# Designing a minibinder against a MarR family regulator

The target is a MarR family transcriptional regulator from Roseobacteraceae.

Target sequence: MIPIREALQVTGLTEQQWRLLRVLEEFGPQDATKLAERASLLMPSQTRIVQNLSEKGYVTRRTNPEDRRRQVVSITAAGHQVLVKNAPKAREISDEVAAALGEEKVKMLVSILDDIIHM

Starting binder: SRRREFRRLARLAKRAVRAWQRGGDDSDAREFRRAFLEFLERTGLLRPFGPLLFSQEPLVSGLIGAFIFVAIVLSQ

Co-folded model of the target and the binder:
Amino acid sequence: MIPIREALQVTGLTEQQWRLLRVLEEFGPQDATKLAERASLLMPSQTRIVQNLSEKGYVTRRTNPEDRRRQVVSITAAGHQVLVKNAPKAREISDEVAAALGEEKVKMLVSILDDIIHM
Amino acid sequence: SRRREFRRLARLAKRAVRAWQRGGDDSDAREFRRAFLEFLERTGLLRPFGPLLFSQEPLVSGLIGAFIFVAIVLSQ
Repeated sequence: MIPIREALQVTGLTEQQWRLLRVLEEFGPQDATKLAERASLLMPSQTRIVQNLSEKGYVTRRTNPEDRRRQVVSITAAGHQVLVKNAPKAREISDEVAAALGEEKVKMLVSILDDIIHM
Repeated sequence: SRRREFRRLARLAKRAVRAWQRGGDDSDAREFRRAFLEFLERTGLLRPFGPLLFSQEPLVSGLIGAFIFVAIVLSQ
């Protein structure tokens, strides 16, 4: 949470906008309903956020050729670049998390996962 | 079955935790996130947990997802 706050401040994006872009970056083009679900947005919010991001040049929309009521949202090269250039440094975040958790909690997590694997 | 699904997700989660420990390549973390997201969709648990999977870098999100997954399994 804290590392992403700096990215949001620099880009002027809201957390919801950032999250929507990350879903598109991970999965590629998404129909609007699925995008809202995966980004944990109500449809009116998704529609407003997509419009705002489209105006910024970070996403595009097009009508689904098989169903005119459905739209497909895609991230643009500019949208991808805003994520890449402003991503928190993974190693620094991982070191902070490792320090906070401690080696023992991670070992416990792996041990429980092993128990699940063999149950 | 649910047990078989849990074993598969646990294997993916373990790989995601190992990827976090190593750093660098995040492909295992991304694979676990996709599988776990689909699991959350099927089980109706997407709303409370989905935002946590895409707020952070993939390696960190994989670790967080692994903790959430274990919590879900232990609640059964």

Every structure and effect described here is a computational prediction, and none has been confirmed by experiment.

## The loop before helix 4 and the surrounding helices

Binder S55 sits in a loop and only grazes target I4, E15 and R19. Does the S55W mutant retain, exceed or fall short of the starting design's binding?

It is predicted to retain it. The tryptophan rests against target M1 and I4, but contact at the very end of a chain may be too loose to add much. The starting design remains the current lead.

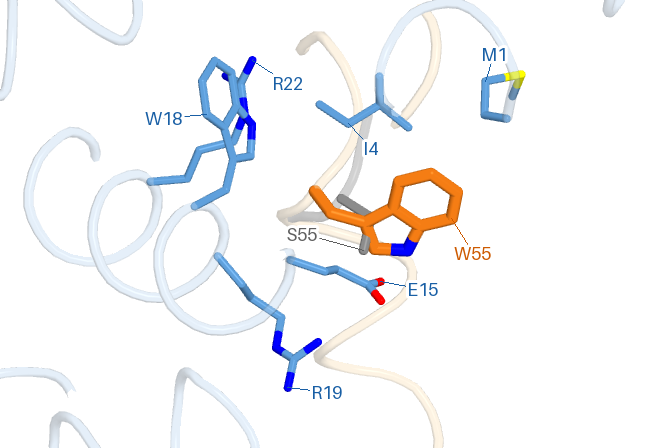
S55W near target M1, I4, E15 and R19, with the old side chain gray, the new one orange and target residues blue. Here and below, any dashes link polar atoms that lie close in one sampled model; the text counts only contacts that most of the models share.

On helix 2, binder L37 lies against target F27 and R38. How does L37M alter the interaction?

The modelled interaction is about the same, and the mutation is not kept. Methionine holds on to target F27 and lets go of R38, which binder L46 now touches. One hydrophobic side chain apparently substitutes for another.

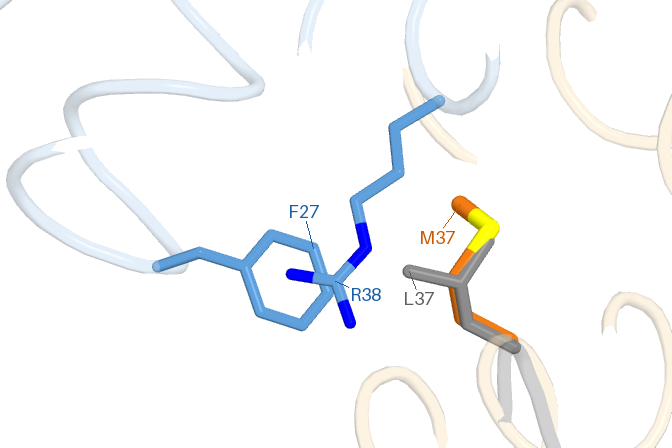
L37M beside target F27 and R38.

Binder W20, on helix 1, hydrogen-bonds to target S94 and also touches V97, A98 and V106. Does W20F weaken the interaction?

No, predicted binding is essentially unaffected, and the current lead stands. Phenylalanine loses the hydrogen bond and target V106 but still covers S94, V97 and A98, while binder Q21 picks up V106. The hydrogen bond therefore seems dispensable.

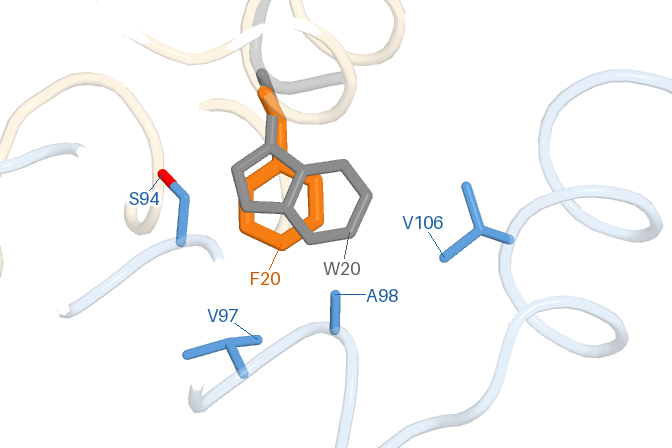
W20F with target S94, V97, A98 and V106.

On helix 4, binder V70 meets target L109, I112 and L113. Does V70A make the binder stickier?

No, it is computed to be about equally sticky, so valine stays. Alanine hardly reaches target L109 and I112, but binder L74 now contacts I112, which may offset the loss.

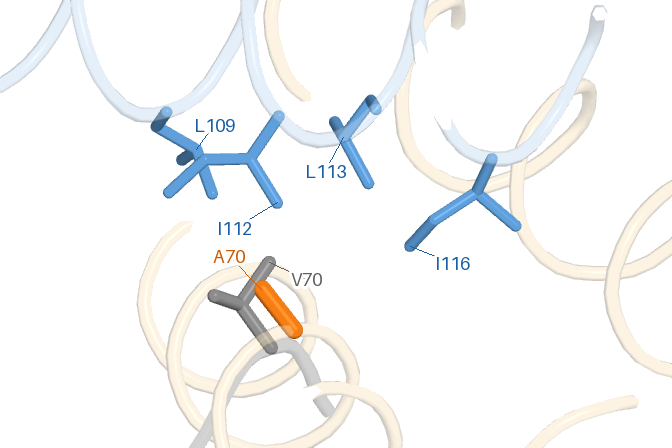
V70A facing target L109, I112, L113 and I116.

Binder Q56, in the loop, hydrogen-bonds through its backbone to target R22. What does Q56M do to recognition of the target?

Predicted recognition looks essentially the same, and the mutant is set aside. Methionine keeps the bond, which needs no particular side chain, and makes no new contact of its own.

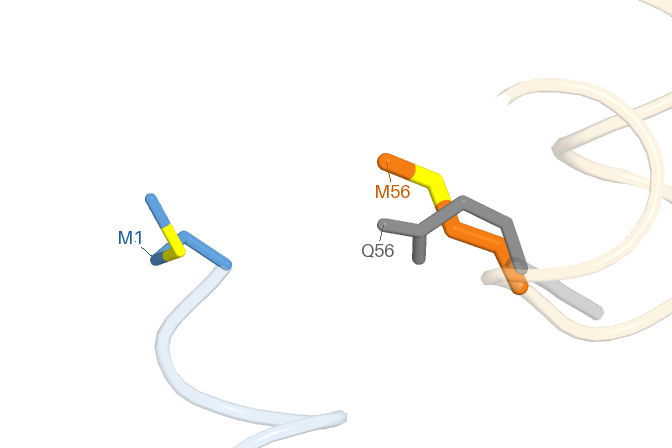
Q56M shown with target M1.

Binder A13, on helix 1, sits against target L113. Does A13Y match, beat or fall short of the current lead?

Its predicted binding falls far short, and it is dropped. The mutant cannot be placed reliably on the target, so there are no new contacts to read. A plausible explanation is that tyrosine cannot fit into a space suited to a methyl group.

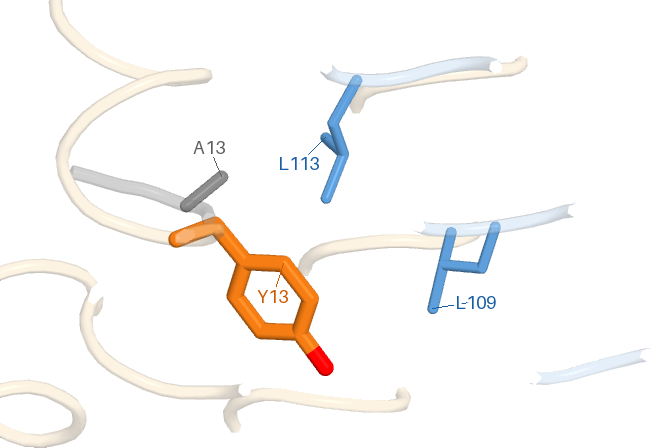
A13Y with target L109 and L113.

Binder L46, in the loop after helix 2, touches target E37. How does L46A change the interaction?

It leaves the computed interaction about as it was, and leucine stays. Alanine only brushes target S40, while binder R47 gains a backbone hydrogen bond to S40 and binder E41 settles against target R38. These neighbours may make up the difference.

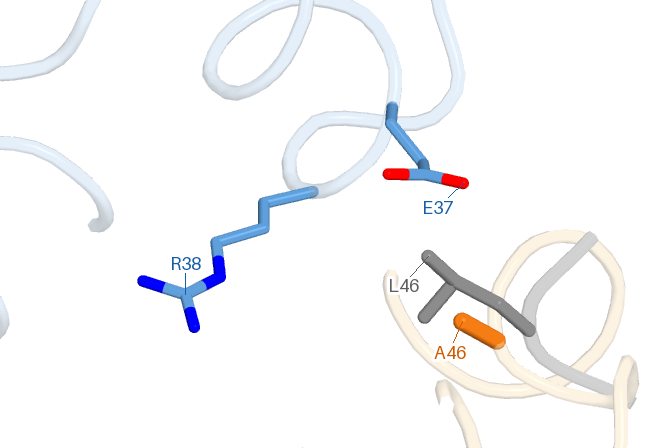
L46A near target E37 and R38.

Binder V60, on helix 4, contacts target I93. Does V60G weaken the interaction?

No, the prediction hardly moves, and the current lead is unchanged. Glycine just skims target S94. Binder W20 loses its packing against target S94 and V97, but it and binder E57 both reach target R91, in what may be an even trade.

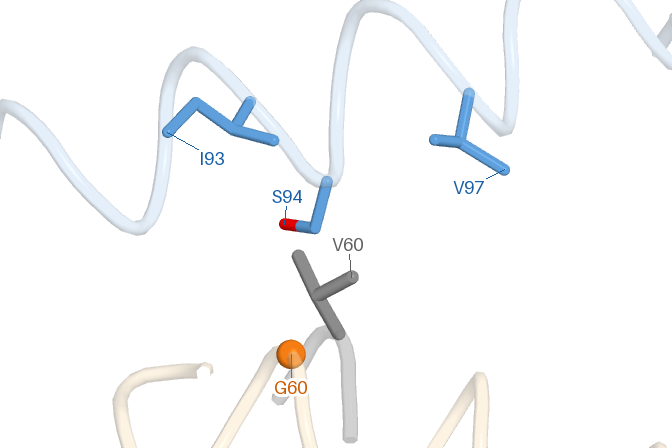
V60G with target I93, S94 and V97.

## Position 56 and helix 3

The current lead still has Q56, with its backbone bond to target R22. Does Q56F make the binder stickier?

Yes, it is predicted to be stickier, and Q56F becomes the current lead. The ring lies on target S94 and V97, taking over from binder W20. Binder E57 gains a contact with target R91 and a backbone hydrogen bond to S94, and binder F54 reaches target R19. The ring probably anchors the loop on a surface that neither glutamine nor methionine engages.

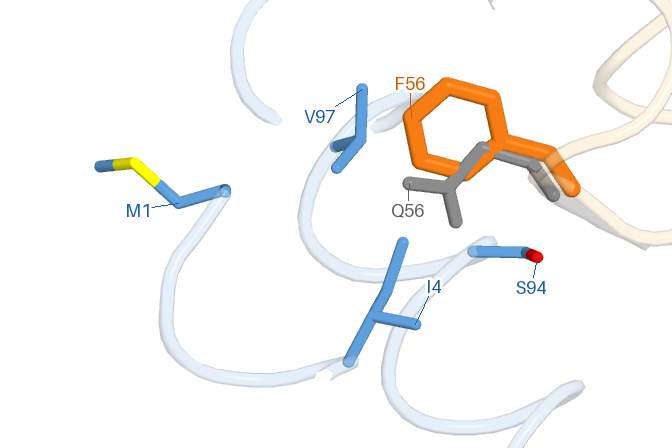
Q56F among target M1, I4, S94 and V97.

On helix 3, binder P51 touches target R19 and S40. How does P51N affect recognition?

Modelled recognition suffers, so the mutation is discarded. Asparagine still touches target R19 and forms a backbone hydrogen bond to S40. However, binder F56 hands target S94 and V97 back to binder W20, and binder E57 leaves target R91. The cost may come from unsettling the nearby loop.

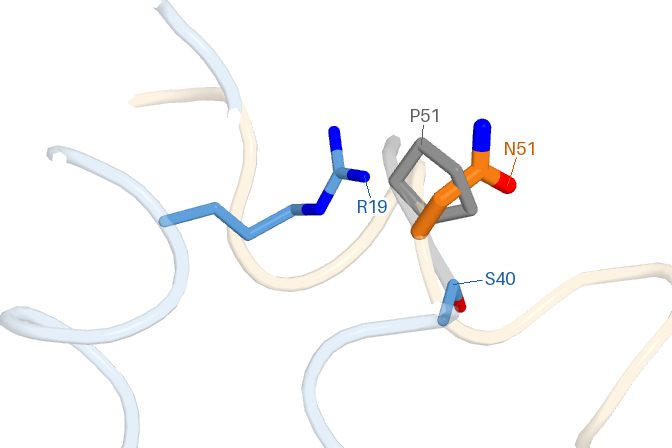
P51N beside target R19 and S40.

Binder F56 covers target S94 and V97. Does F56L retain, exceed or fall short of the current lead's binding?

It is predicted to fall short, and phenylalanine stays. Leucine touches the same pair and makes a backbone bond to target R22, while binder E57 switches its salt bridge from target R22 to R91. Together with the methionine mutant, this suggests that a broad, flat ring supplies something that hydrophobicity alone does not.

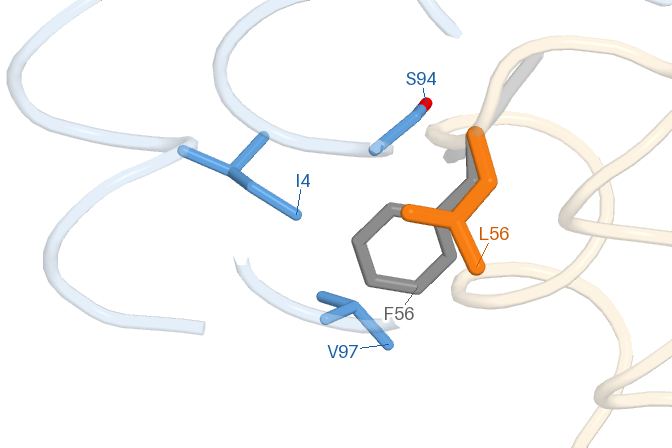
F56L with target I4, S94 and V97.

## Helix 1

Binder V17 rests on target L109. How does V17W alter the interaction?

The predicted interaction is about the same, and the mutation is not adopted. Tryptophan spans target V106 and L109, while binder W20 shifts from V106 to target S94 and D95. Binder R30 also loses its salt bridges to target E25 and E26, so gains and losses may cancel.

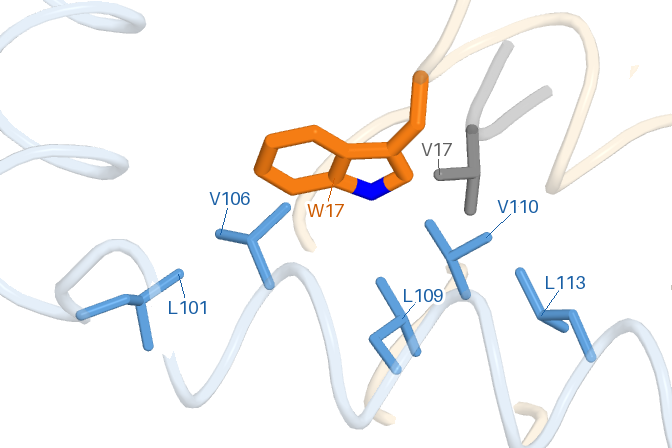
V17W among target L101, V106, L109, V110 and L113.

Next door, binder R18 leans on target V110. Does R18Y weaken the interaction?

Yes, it weakens the computed interaction, so arginine stays. Tyrosine also touches target V110, and the local contacts do not explain the result. The cause may lie further off, where binder F56 slips from target S94 and V97 to I93 and binder E57 loses target R91.

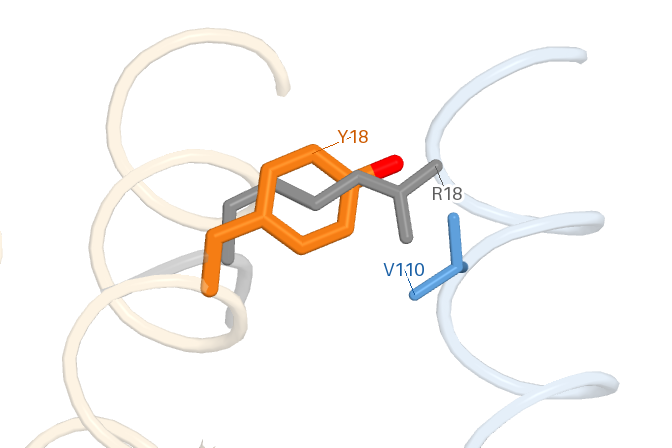
R18Y next to target V110.

## Helices 3 and 2

Binder P51 still lies against target R19 and S40. Does P51A make the binder stickier?

Yes, it is modelled as stickier, and the current lead becomes Q56F+P51A. Alanine keeps target R19 and makes a backbone hydrogen bond to S40, with no contacts changing elsewhere. Unlike proline, it has a backbone NH available for bonding. Asparagine makes the same contacts yet fares worse, so the benefit probably depends on a side chain small enough to leave the loop undisturbed.

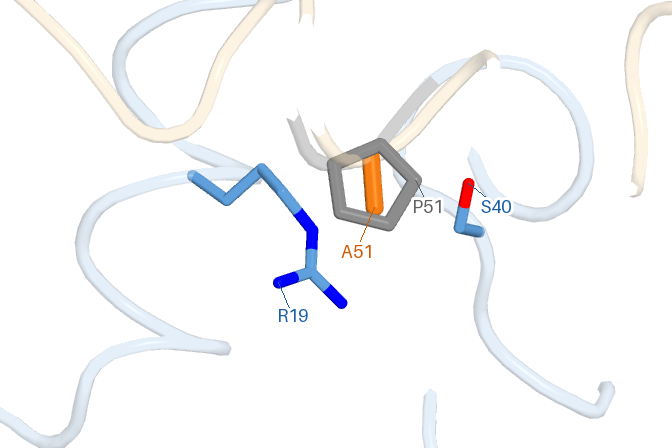
P51A beside target R19 and S40.

Binder R34, within helix 2, touches target F27. What is the effect of R34P on recognition?

Predicted recognition suffers greatly, and the mutant is rejected. Proline still touches target F27, but the salt bridge from binder R30 to target E26 disappears, as does the backbone bond from binder F56 to target R22. Proline interrupts a helix's hydrogen bonding, so distortion of helix 2 is a likely cause.

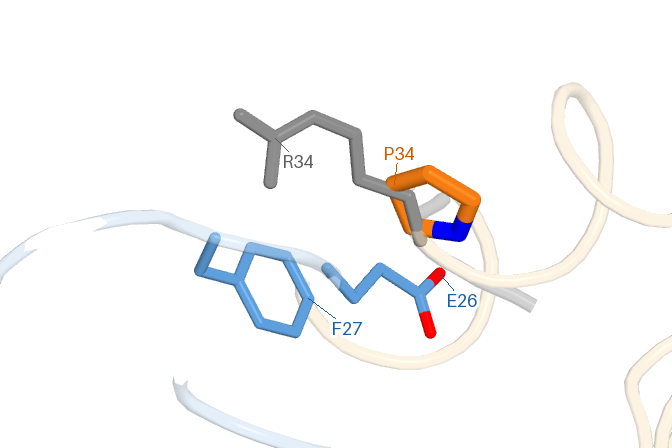
R34P with target E26 and F27.

## Helix 4

Binder A66 sits against target L109. Does A66F equal, surpass or trail the current lead?

It trails in predicted binding, and alanine stays. Phenylalanine lands on target L113 and I116 instead. On helix 1, binder A10, V17 and W20 lose target I117, L109 and V106 respectively, although W20 finds target R91 and S94. The larger side chain seems to push the binder into a less favorable position.

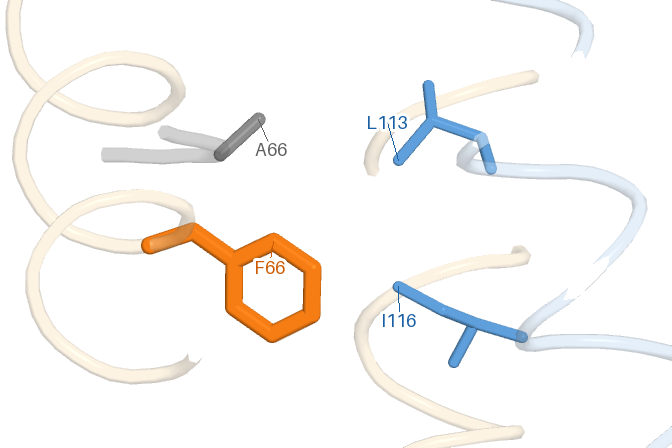
A66F near target L113 and I116, with the old binder laid onto the new pose.

Binder L63 contacts target L101. How does L63G alter the interaction?

The modelled interaction is diminished, and the mutation is not kept. Glycine makes only a glancing contact with target L109, and binder W20 takes up target L101. Losing the leucine probably removes useful hydrophobic contact, and glycine may also loosen the helix.

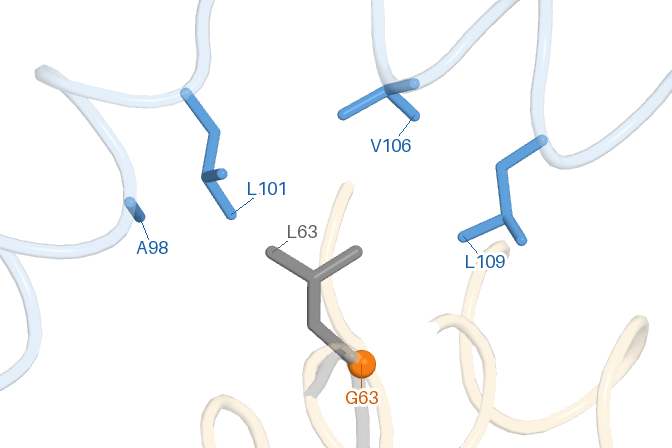
L63G with target A98, L101, V106 and L109.

Binder L63 thus remains on target L101. Does L63I weaken the interaction?

Yes, the predicted interaction is far weaker, and leucine stays. Isoleucine touches target L109 instead of L101. Binder V17 loses target L109 and binder F54 loses target R19, although binder W20 gains a hydrogen bond to target S94. The two isomers are the same size, so shape is the likely cause: branching next to the backbone may disturb the fit more than glycine's empty space does.

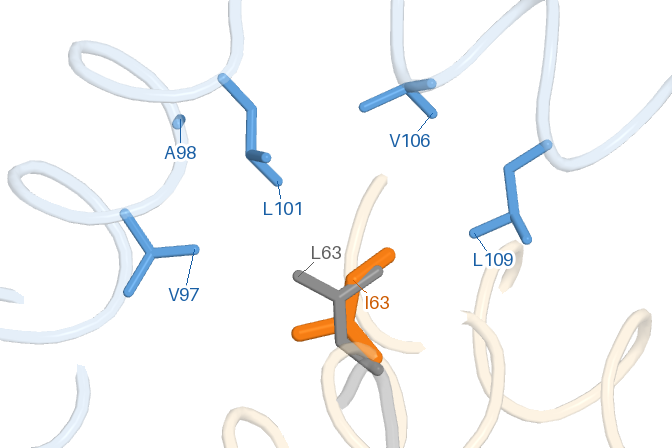
L63I with target V97, A98, L101, V106 and L109.

## The whole interface

The best design is Q56F+P51A. It is predicted to bind far better than the starting design, and its interface is modelled with confidence.

Final binder: SRRREFRRLARLAKRAVRAWQRGGDDSDAREFRRAFLEFLERTGLLRPFGALLFSFEPLVSGLIGAFIFVAIVLSQ

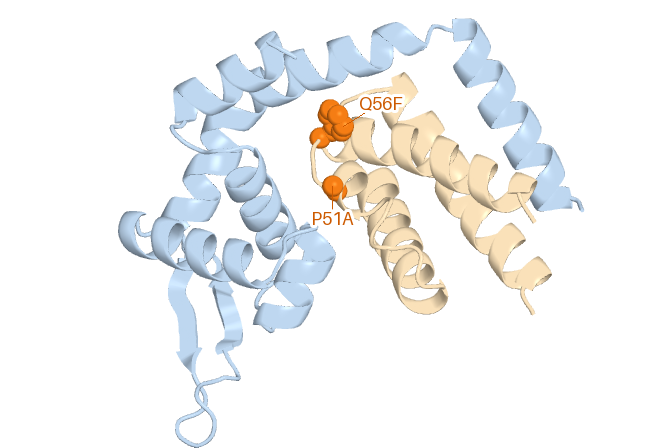
The final complex, with the target pale blue, the binder pale orange and the Q56F and P51A side chains as orange spheres.

The predictions favor a binder whose helices 1 and 4 cover the target's hydrophobic residues from L101 to I117. On that face they prefer leucine at binder position 63 and small side chains at 13 and 66. Binder helix 2 offers R30, R33 and E41 to the oppositely charged target E25, E26 and R38, though no mutant tests these salt bridges directly. The gains come from an aromatic ring at binder position 56, lying on target S94 and V97, and from alanine at 51, whose backbone bonds to target S40.

Binder positions 17, 20, 37, 46, 55, 60 and 70 each tolerate the one mutation tried, without predicted benefit. The predictions argue against bulky rings at binder positions 13 and 66, tyrosine at 18, proline at 34, asparagine at 51, leucine in place of phenylalanine at 56, and glycine or isoleucine at 63.